# Varying a minibinder against toxin CptA

The target is toxin CptA from Halomonadaceae, possibly a single domain of it: MPRTPTTIRIAPSRLGWCCQFLLAVLVTGGVLHFGPSWLAVPAVGWLLPLAWWLWRGQVRGVLHMHPEAAGNWRWTWQPEPAAEAVPVRLTCDYLGPWLIALELNGRKAWLWPDSAPGDALRQLRRALAR

The starting design is a 67-residue minibinder: SEEERVARQLFILAHGIIALAILEKKEEEDEKNGGIFSKERRELFKIFKIIAKIEIIVNLLQLFPPI

A model of the two together, with the target as the first chain:
């Protein structure tokens, strides 16, 4: 297993955003179809802020994996391209074949299949599995 | 921020709960009026209730860390 420093660029997930927003749109559709007509304006009107809020809430940044002695990894996180990478405590809450749930200093981050390049996600899965 | 993520998920959870309540109330009203439900209307109630339940469940799972 290669033990070189690795950089994982995490981008907003279009798949994750679409799944979450589509679910909200469908629920809103049910309210529009069966609910009282006075709810139509607020039900539709909040979808635009929700779309923006879901997109803003997508995890993004650069995760650096640094090998340490005894087979450990040291993690640093760079939330913006101009920001300096900062050490973080990374834990894995869920490691599935499709989704990955991480905590970065206790903050939940969900990674979808399109959050990072496939090679990067594969390396991340290998590091988290051990 | 984590507070913002939790607020967003709670907001969406409330949206799902309110939507499910609206659907159940309308279904009860349609039954009470003795109306003849089309097959399509009954299936739509079922479909949208399931979708609202999925929204509720997904956001509940995202709020609680897995053990």
């Amino acid at each position: 297993m290669p033990r070189t420093p690795t950089t994982i660029r995490i981008a907003p997930s279009r798949l994750g955003w679409c799944c979450q927003f589509l679910l909200a749109v469908l629920v809103t559709g049910g309210v529009l179809h069966f609910g009282p007509s006075w709810l139509a304006v607020p039900a539709v009107g909040w979808l635009l802020p929700l779309a923006w809020w879901l997109w803003r809430g997508q995890v993004r940044g650069v995760l650096h994996m640094h090998p340490e002695a005894a087979g450990n990894w040291r993690w640093t996180w760079q939330p913006e391209p101009a920001a300096e990478a900062v050490p973080v405590r990374l834990t894995c809450d869920y490691l599935g074949p499709w989704l990955i749930a991480l905590e970065l200093n206790g903050r939940k981050a969900w990674l979808w299949p399109d959050s990072a390049p496939g090679d990067a996600l594969r390396q991340l899965r290998r590091a988290l599995a051990r | 921020s984590e507070e913002e993520r939790v607020a967003r998920q709670l907001f969406i959870l409330a949206h799902g709960i309110i939507a499910l309540a609206i659907l159940e109330k309308k279904e009860e009203e349609d039954e009470k009026n003795g109306g003849i439900f089309s097959k399509e209307r009954r299936e739509l109630f079922k479909i949208f209730k399931i979708i609202a339940k999925i929204e509720i469940i997904v956001n509940l799972l995202q709020l609680f860390p897995p053990i």

The site on CptA is mostly helical and hydrophobic. One stretch presents Leu23, Val27, Thr28 and Phe34, and another presents Trp46, Leu50, Trp53 and Arg56. Strand residues Arg107, Lys108 and Trp110 also belong to the site. The binder lays two helices against this surface.

All structures and outcomes here are computed, not measured, with each effect judged from a predicted model of the interface. Each candidate is made from the running best, initially the starting design, and its mutations carry forward only if it improves on that design.

## The target's strand and the Phe34 patch

The first candidate changes binder Glu2 to Tyr. The glutamate lies against target Arg107 and hydrogen-bonds to the backbone of Lys108. The result is expected to be a much weaker binder. Tyr2 finds no lasting contact, and binder Glu4 loses its hold on target Trp53. An acidic side chain probably suits this basic strand better than a bulky ring.

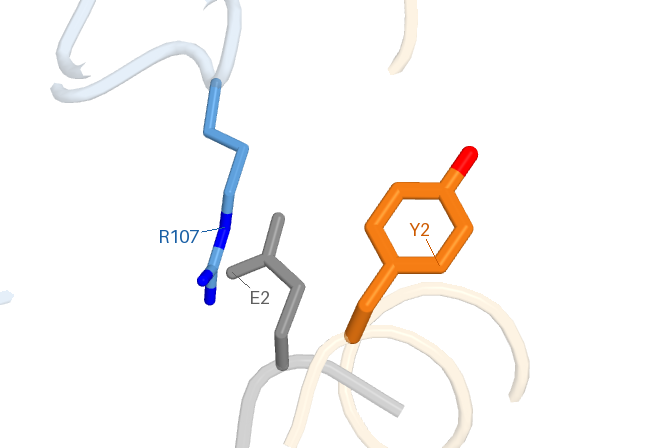
Binder Glu2 (gray) to Tyr (orange) near target Arg107 (blue), with the old binder laid onto the new pose. The close-ups each come from a single predicted structure, whose polar contacts are dashed; the discussion ignores those that don't recur across predictions.

Binder Lys26, which rests on target Phe34, is mutated to Tyr. This is expected to hurt. The ring sits on the target's loop residues Gly35 and Pro36 instead of Phe34, and binder Phe48 loses target Gly29. A large aromatic here may disturb the fit elsewhere.

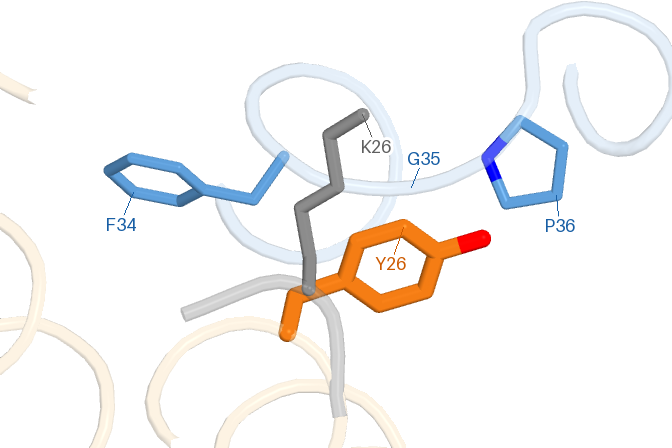
Binder Lys26 to Tyr, with target Phe34, Gly35 and Pro36.

Binder Leu23 also touches target Phe34, and the next candidate changes it to Phe. Predicted binding stays about the same. The ring keeps Phe34 and adds target Gly30 and Val31, but binder Phe11 loses target Trp46 and binder Phe48 loses Gly29. The gains and losses may cancel.

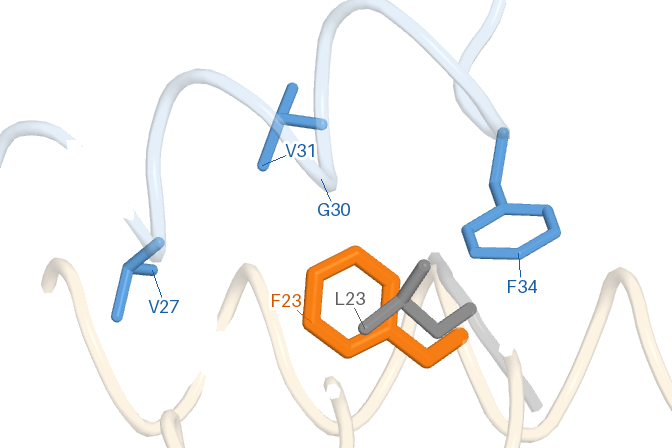
Binder Leu23 to Phe, with target Val27, Gly30, Val31 and Phe34.

## Around target Trp46 and Trp53

Two binder mutations come together: Ile12 to Ser and Phe45 to Leu. Ile12 touches target Leu50, while Phe45 touches target Phe34. This candidate is expected to be a stronger binder and becomes the running best. Ser12 only grazes target Trp46 and Leu50, and Leu45 keeps Phe34. Binder Arg8 now reaches Leu50 and binder Phe37 reaches Phe34, so smaller side chains may let their neighbours settle. Neither mutation can be credited alone.

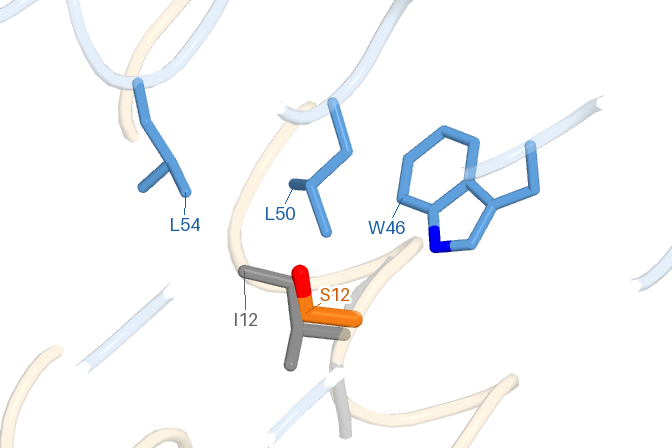
Binder Ile12 to Ser, with target Trp46, Leu50 and Leu54.

The next pair is binder Arg8 to Lys and Phe11 to Tyr. Arg8 lies along target Leu50, Trp53 and Leu54, and Phe11 meets Trp46 and Trp53. Together the mutations are expected to hurt. Tyr11 hydrogen-bonds to the Trp46 backbone but leaves Trp53, while Lys8 keeps only Trp53 and sits near the positive target Arg56. Lost packing or repulsion could outweigh the new bond, though the two mutations cannot be separated.

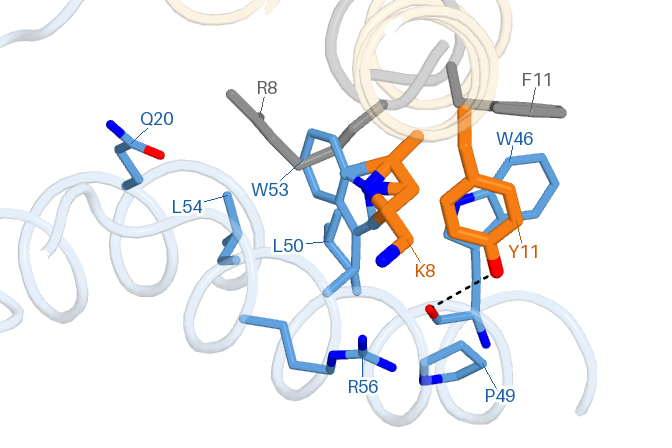
Binder Arg8 to Lys and Phe11 to Tyr, with target residues including Trp46, Leu50, Trp53 and Arg56.

## The binder's tail and second helix

Binder Phe64, in the C-terminal loop, has no stable contact with the target and is changed to Asn. The mutation is expected to help, and it joins Ser12 and Leu45 in the running best. Asn64 lies against target Arg107 and hydrogen-bonds to the Lys108 backbone, while binder Glu2 gains a salt bridge to Arg107. An amide can pair with exposed backbone as a phenyl ring cannot, which likely secures the tail.

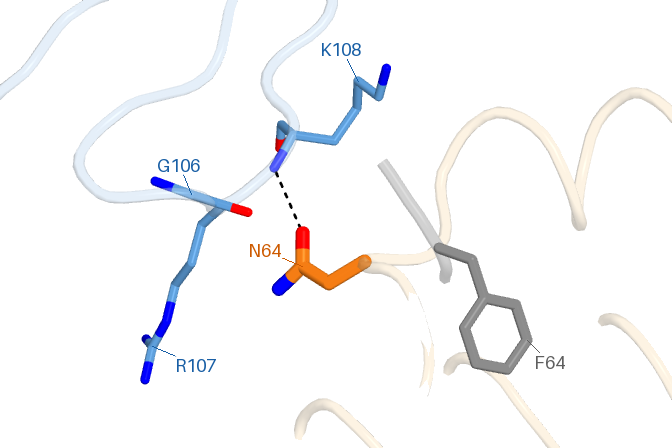
Binder Phe64 to Asn near target Gly106, Arg107 and Lys108, with the old binder laid onto the new pose.

Binder Ile51 to Leu alters a residue that only brushes target Leu23, Leu26 and Val27. No real change in binding is expected. Leu51 sits more firmly on Leu23 and Leu26, but one aliphatic side chain seems to serve about as well as another.

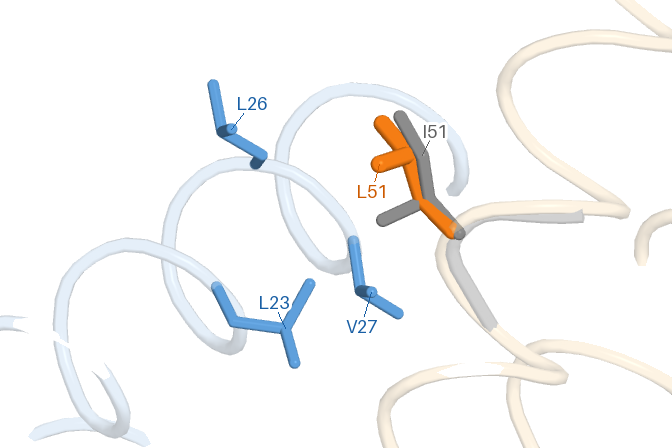
Binder Ile51 to Leu, with target Leu23, Leu26 and Val27.

## Charges near target Arg56 and Arg107

Binder Arg8 to Glu is paired with Ala52 to Ile. In the running best, Arg8 touches target Trp53, Arg56 and Gly57, and Ala52 touches Val27. The pair is expected to make little difference. Glu8 forms a salt bridge with Arg56 and Ile52 stays on Val27, but binder Phe11 loses target Pro49 and Leu50. That loss may offset the better charge match.

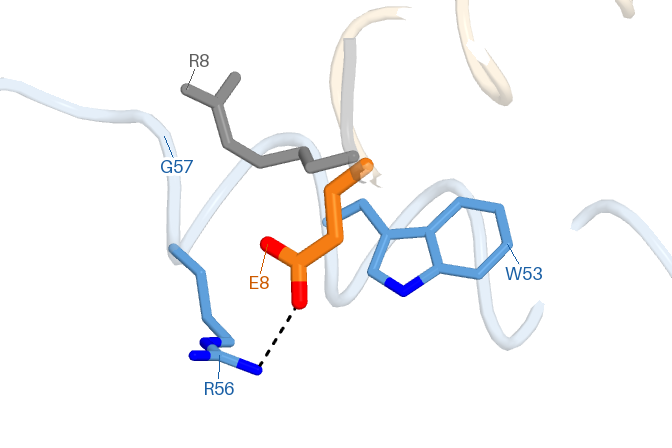
Binder Arg8 to Glu, with target Trp53, Arg56 and Gly57.

Another candidate combines binder Glu4 to Asn with Lys26 to Leu. Glu4 touches target Trp53 and forms a salt bridge with Arg56, while Lys26 rests on Phe34. It is expected to bind about as well as the running best. Asn4 makes no steady contact, and Leu26 keeps Phe34 while adding target Gly35. The salt bridge may be dispensable, unless the leucine compensates for it.

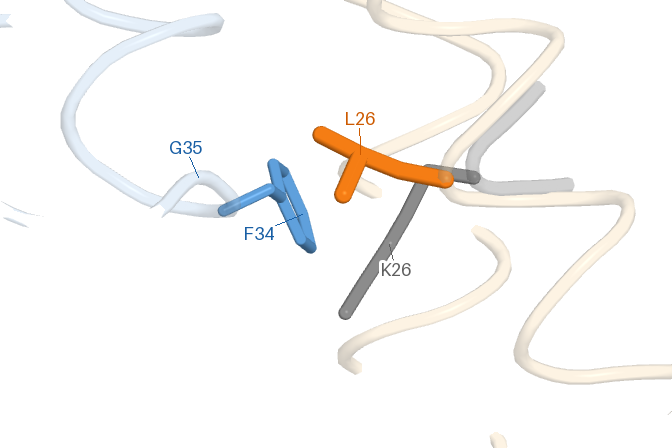
Binder Lys26 to Leu, with target Phe34 and Gly35.

Binder Glu2, now salt-bridged to target Arg107, is shortened to Asp. This is expected neither to help nor to hurt. Asp2 scarcely reaches Arg107 but keeps a negative charge nearby, which may be enough with Asn64 holding the strand.

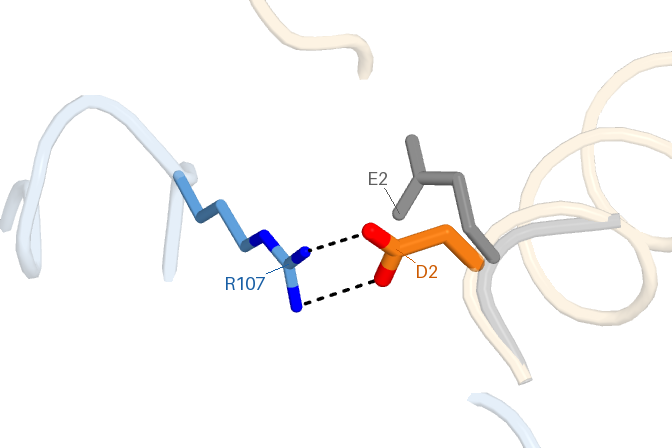
Binder Glu2 to Asp, with target Arg107.

## Along the target's helices

Binder Arg41 hydrogen-bonds to target His33 and leans on Phe34. Changing it to Val is expected to give a weaker binder. Valine keeps Phe34, but its side chain cannot hydrogen-bond, and binder Asn64 also loses its packing against target Arg107. The missing bond to His33 is a plausible cause.

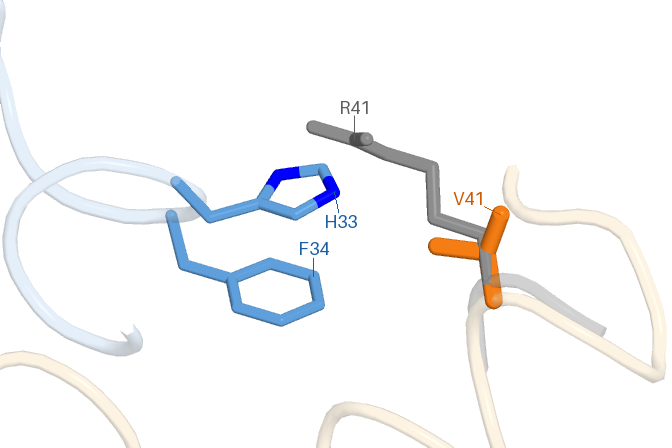
Binder Arg41 to Val, with target His33 and Phe34.

Next come binder Phe37 to Tyr and Ile51 to Met. Phe37 meets target Phe34 from a loop, and Ile51 lightly contacts Leu23, Leu26 and Val27. Expected binding is essentially unchanged. Tyr37 stays on Phe34 and Met51 settles on Leu26, so both probably preserve the existing roles.

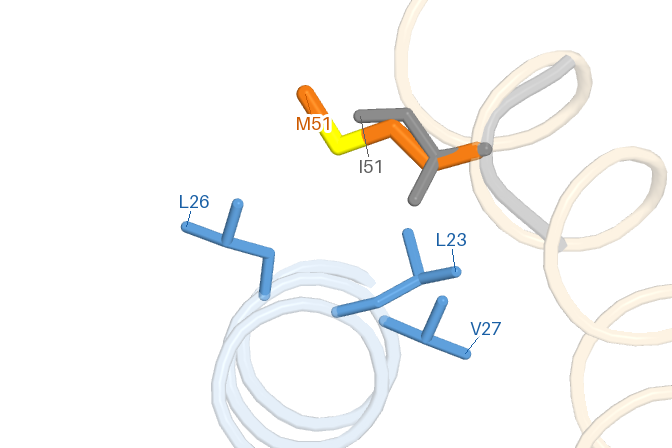
Binder Ile51 to Met, with target Leu23, Leu26 and Val27.

Binder His15 sits among target Ala24, Val27, Trp46 and Leu50 and hydrogen-bonds to Thr28. Mutating it to Thr is expected to hurt greatly. Thr15 retains only a faint contact with Trp46, and binder Phe11 loses target Pro49 and Leu50. Although polar, threonine seems too short to span the pocket and reach Thr28.

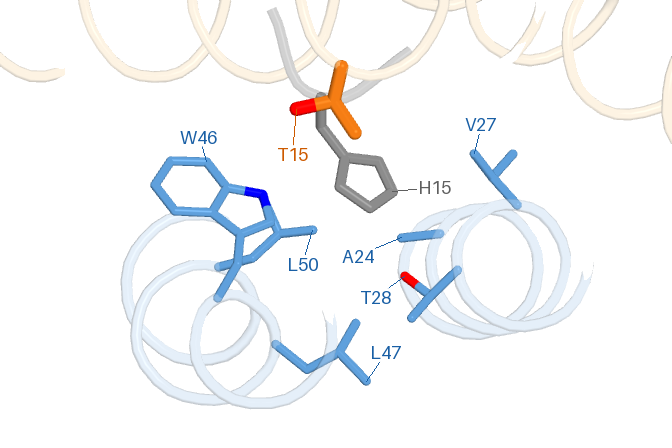
Binder His15 to Thr, with target Ala24, Val27, Thr28, Trp46, Leu47 and Leu50.

Binder Lys26, still on target Phe34, is changed to Trp. A weaker binder is expected. The indole covers target Phe34, Gly35 and Pro36, yet the distant salt bridges of binder Glu2 and Glu4 disappear. As with tyrosine here, a large ring may gain local contact at the expense of the overall fit.

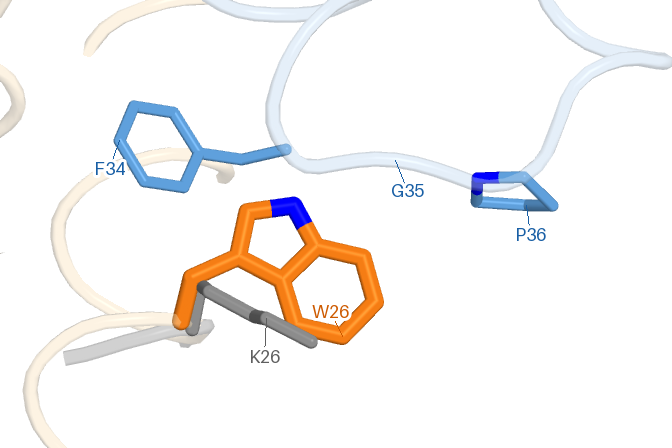
Binder Lys26 to Trp, with target Phe34, Gly35 and Pro36.

Binder Arg8 to Thr replaces the side chain lying against target Trp53, Arg56 and Gly57. The mutation is expected to hurt. Thr8 touches Trp53 and Leu54 and hydrogen-bonds to the Trp53 backbone, but no longer reaches Arg56 or Gly57. Its shorter reach may be responsible, as may the poor fit of a beta-branched residue in a helix.

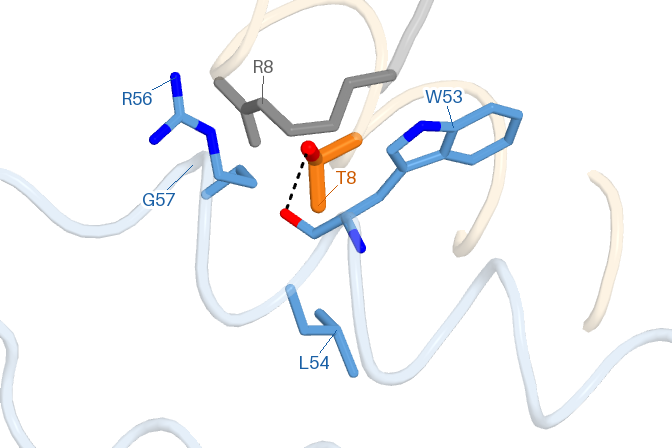
Binder Arg8 to Thr, with target Trp53, Leu54, Arg56 and Gly57.

Binder Arg5 to Asp comes with His15 to Tyr. Arg5 sits near the similarly charged target Arg107, while His15 fills the pocket between Val27 and Trp46 and bonds to Thr28. This candidate is expected to bind much like the running best. Asp5 forms a salt bridge with Arg107, and Tyr15 keeps Val27, Trp46 and the Thr28 bond while losing Ala24 and Leu50. A polar ring may stand in for histidine, although the new salt bridge could mask a cost.

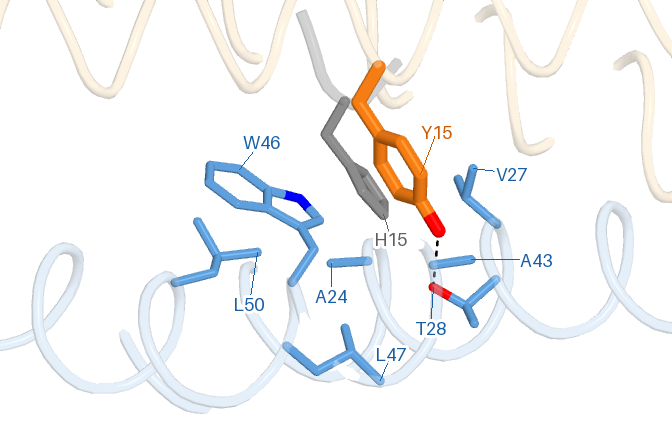
Binder His15 to Tyr, with target residues including Val27, Thr28 and Trp46.

## The binder's C-terminal end and the Thr28 pocket

Binder Leu63, a loop residue that just grazes target Lys108, is mutated to Trp. This is expected to make a stronger binder, which becomes the running best. Trp63 itself still only grazes Lys108, so its own contacts do not explain the gain. The effect may be indirect, since binder Asn64 now packs against Lys108 and binder Ala14 and Ile18 meet target Trp46.

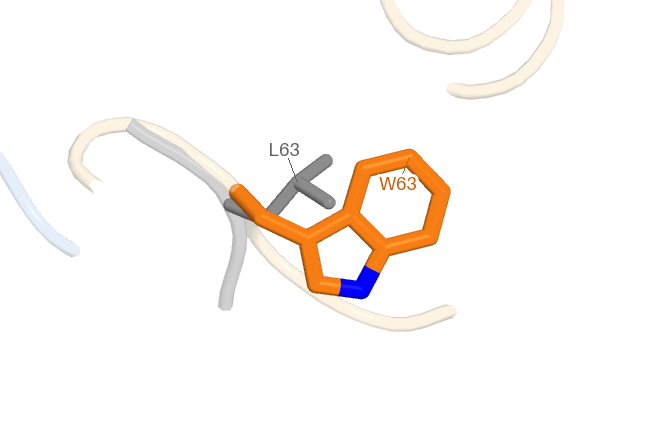
Binder Leu63 to Trp, with no target residue close enough to be drawn.

Binder His15, still bonded to target Thr28 and surrounded by Ala24, Val27, Trp46 and Leu50, is changed to Val. The candidate is expected to be a far weaker binder. Val15 touches only Trp46. Valine is shaped much like threonine, which suggests that a short, branched side chain cannot fill this pocket whatever its polarity.

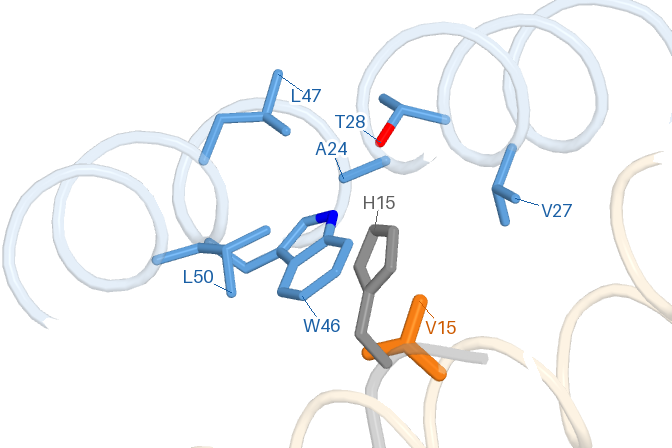
Binder His15 to Val, with target Ala24, Val27, Thr28, Trp46, Leu47 and Leu50.

Binder Leu61, in the second helix, makes a backbone hydrogen bond to target Trp110. Changing it to Glu is expected to hurt severely. Glu61 loses that bond and only skims target Lys108, while binder Asn64 loses both its bond and its packing with Lys108. Leucine probably helps position the backbone and tail against the strand, a role that a complementary charge does not replace.

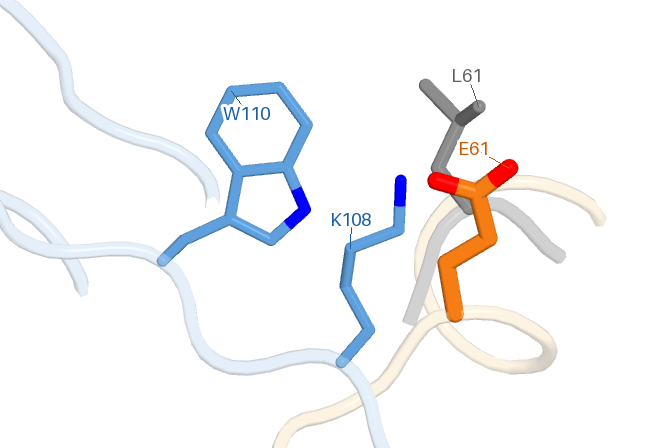
Binder Leu61 to Glu, with target Lys108 and Trp110.

## The whole interface

The best design overall carries Ile12 to Ser, Phe45 to Leu, Leu63 to Trp and Phe64 to Asn. It is expected to be a much stronger binder than the starting design, and its interface is predicted with confidence.

Its sequence is: SEEERVARQLFSLAHGIIALAILEKKEEEDEKNGGIFSKERRELLKIFKIIAKIEIIVNLLQWNPPI

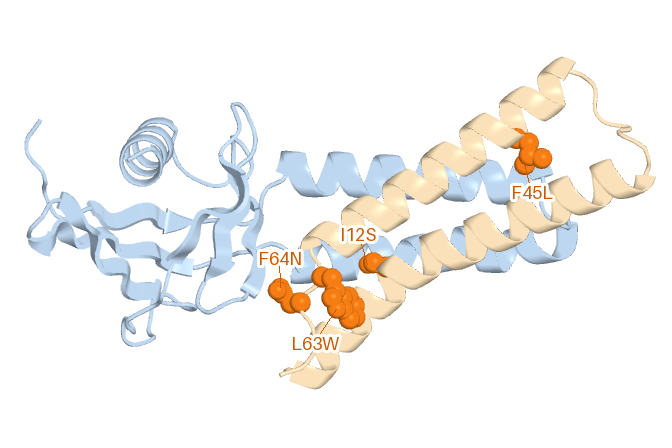
The whole final complex, with the target pale blue, the binder pale orange and side chains that differ from the start as orange spheres.

Against CptA's helices, the predictions favor a hydrogen-bonding ring at binder position 15, histidine or possibly tyrosine, that reaches target Thr28 while touching Val27 and Trp46. Nearby, binder Phe11, Ala14 and Ile18 cover Trp46, and the long Arg8 lies on target Trp53. Target Phe34 is surrounded by hydrophobic binder residues, including Leu23, Phe37, Leu44, Leu45 and Phe48, with binder Arg41 adding a hydrogen bond to target His33. The smaller Ser12 and Leu45 are favored as a pair.

At the target's strand, the predictions favor leucine at binder position 61, tryptophan at 63, an asparagine at 64 that bonds to the backbone of target Lys108, and an acidic residue at binder position 2 near target Arg107.

They disfavor short, branched side chains at binder positions 8, 15 and 41, large aromatics at 2 and 26, and glutamate at 61. Hydrophobic swaps at binder positions 23 and 51 appear tolerated, but an added contact or salt bridge is no guarantee of stronger predicted binding.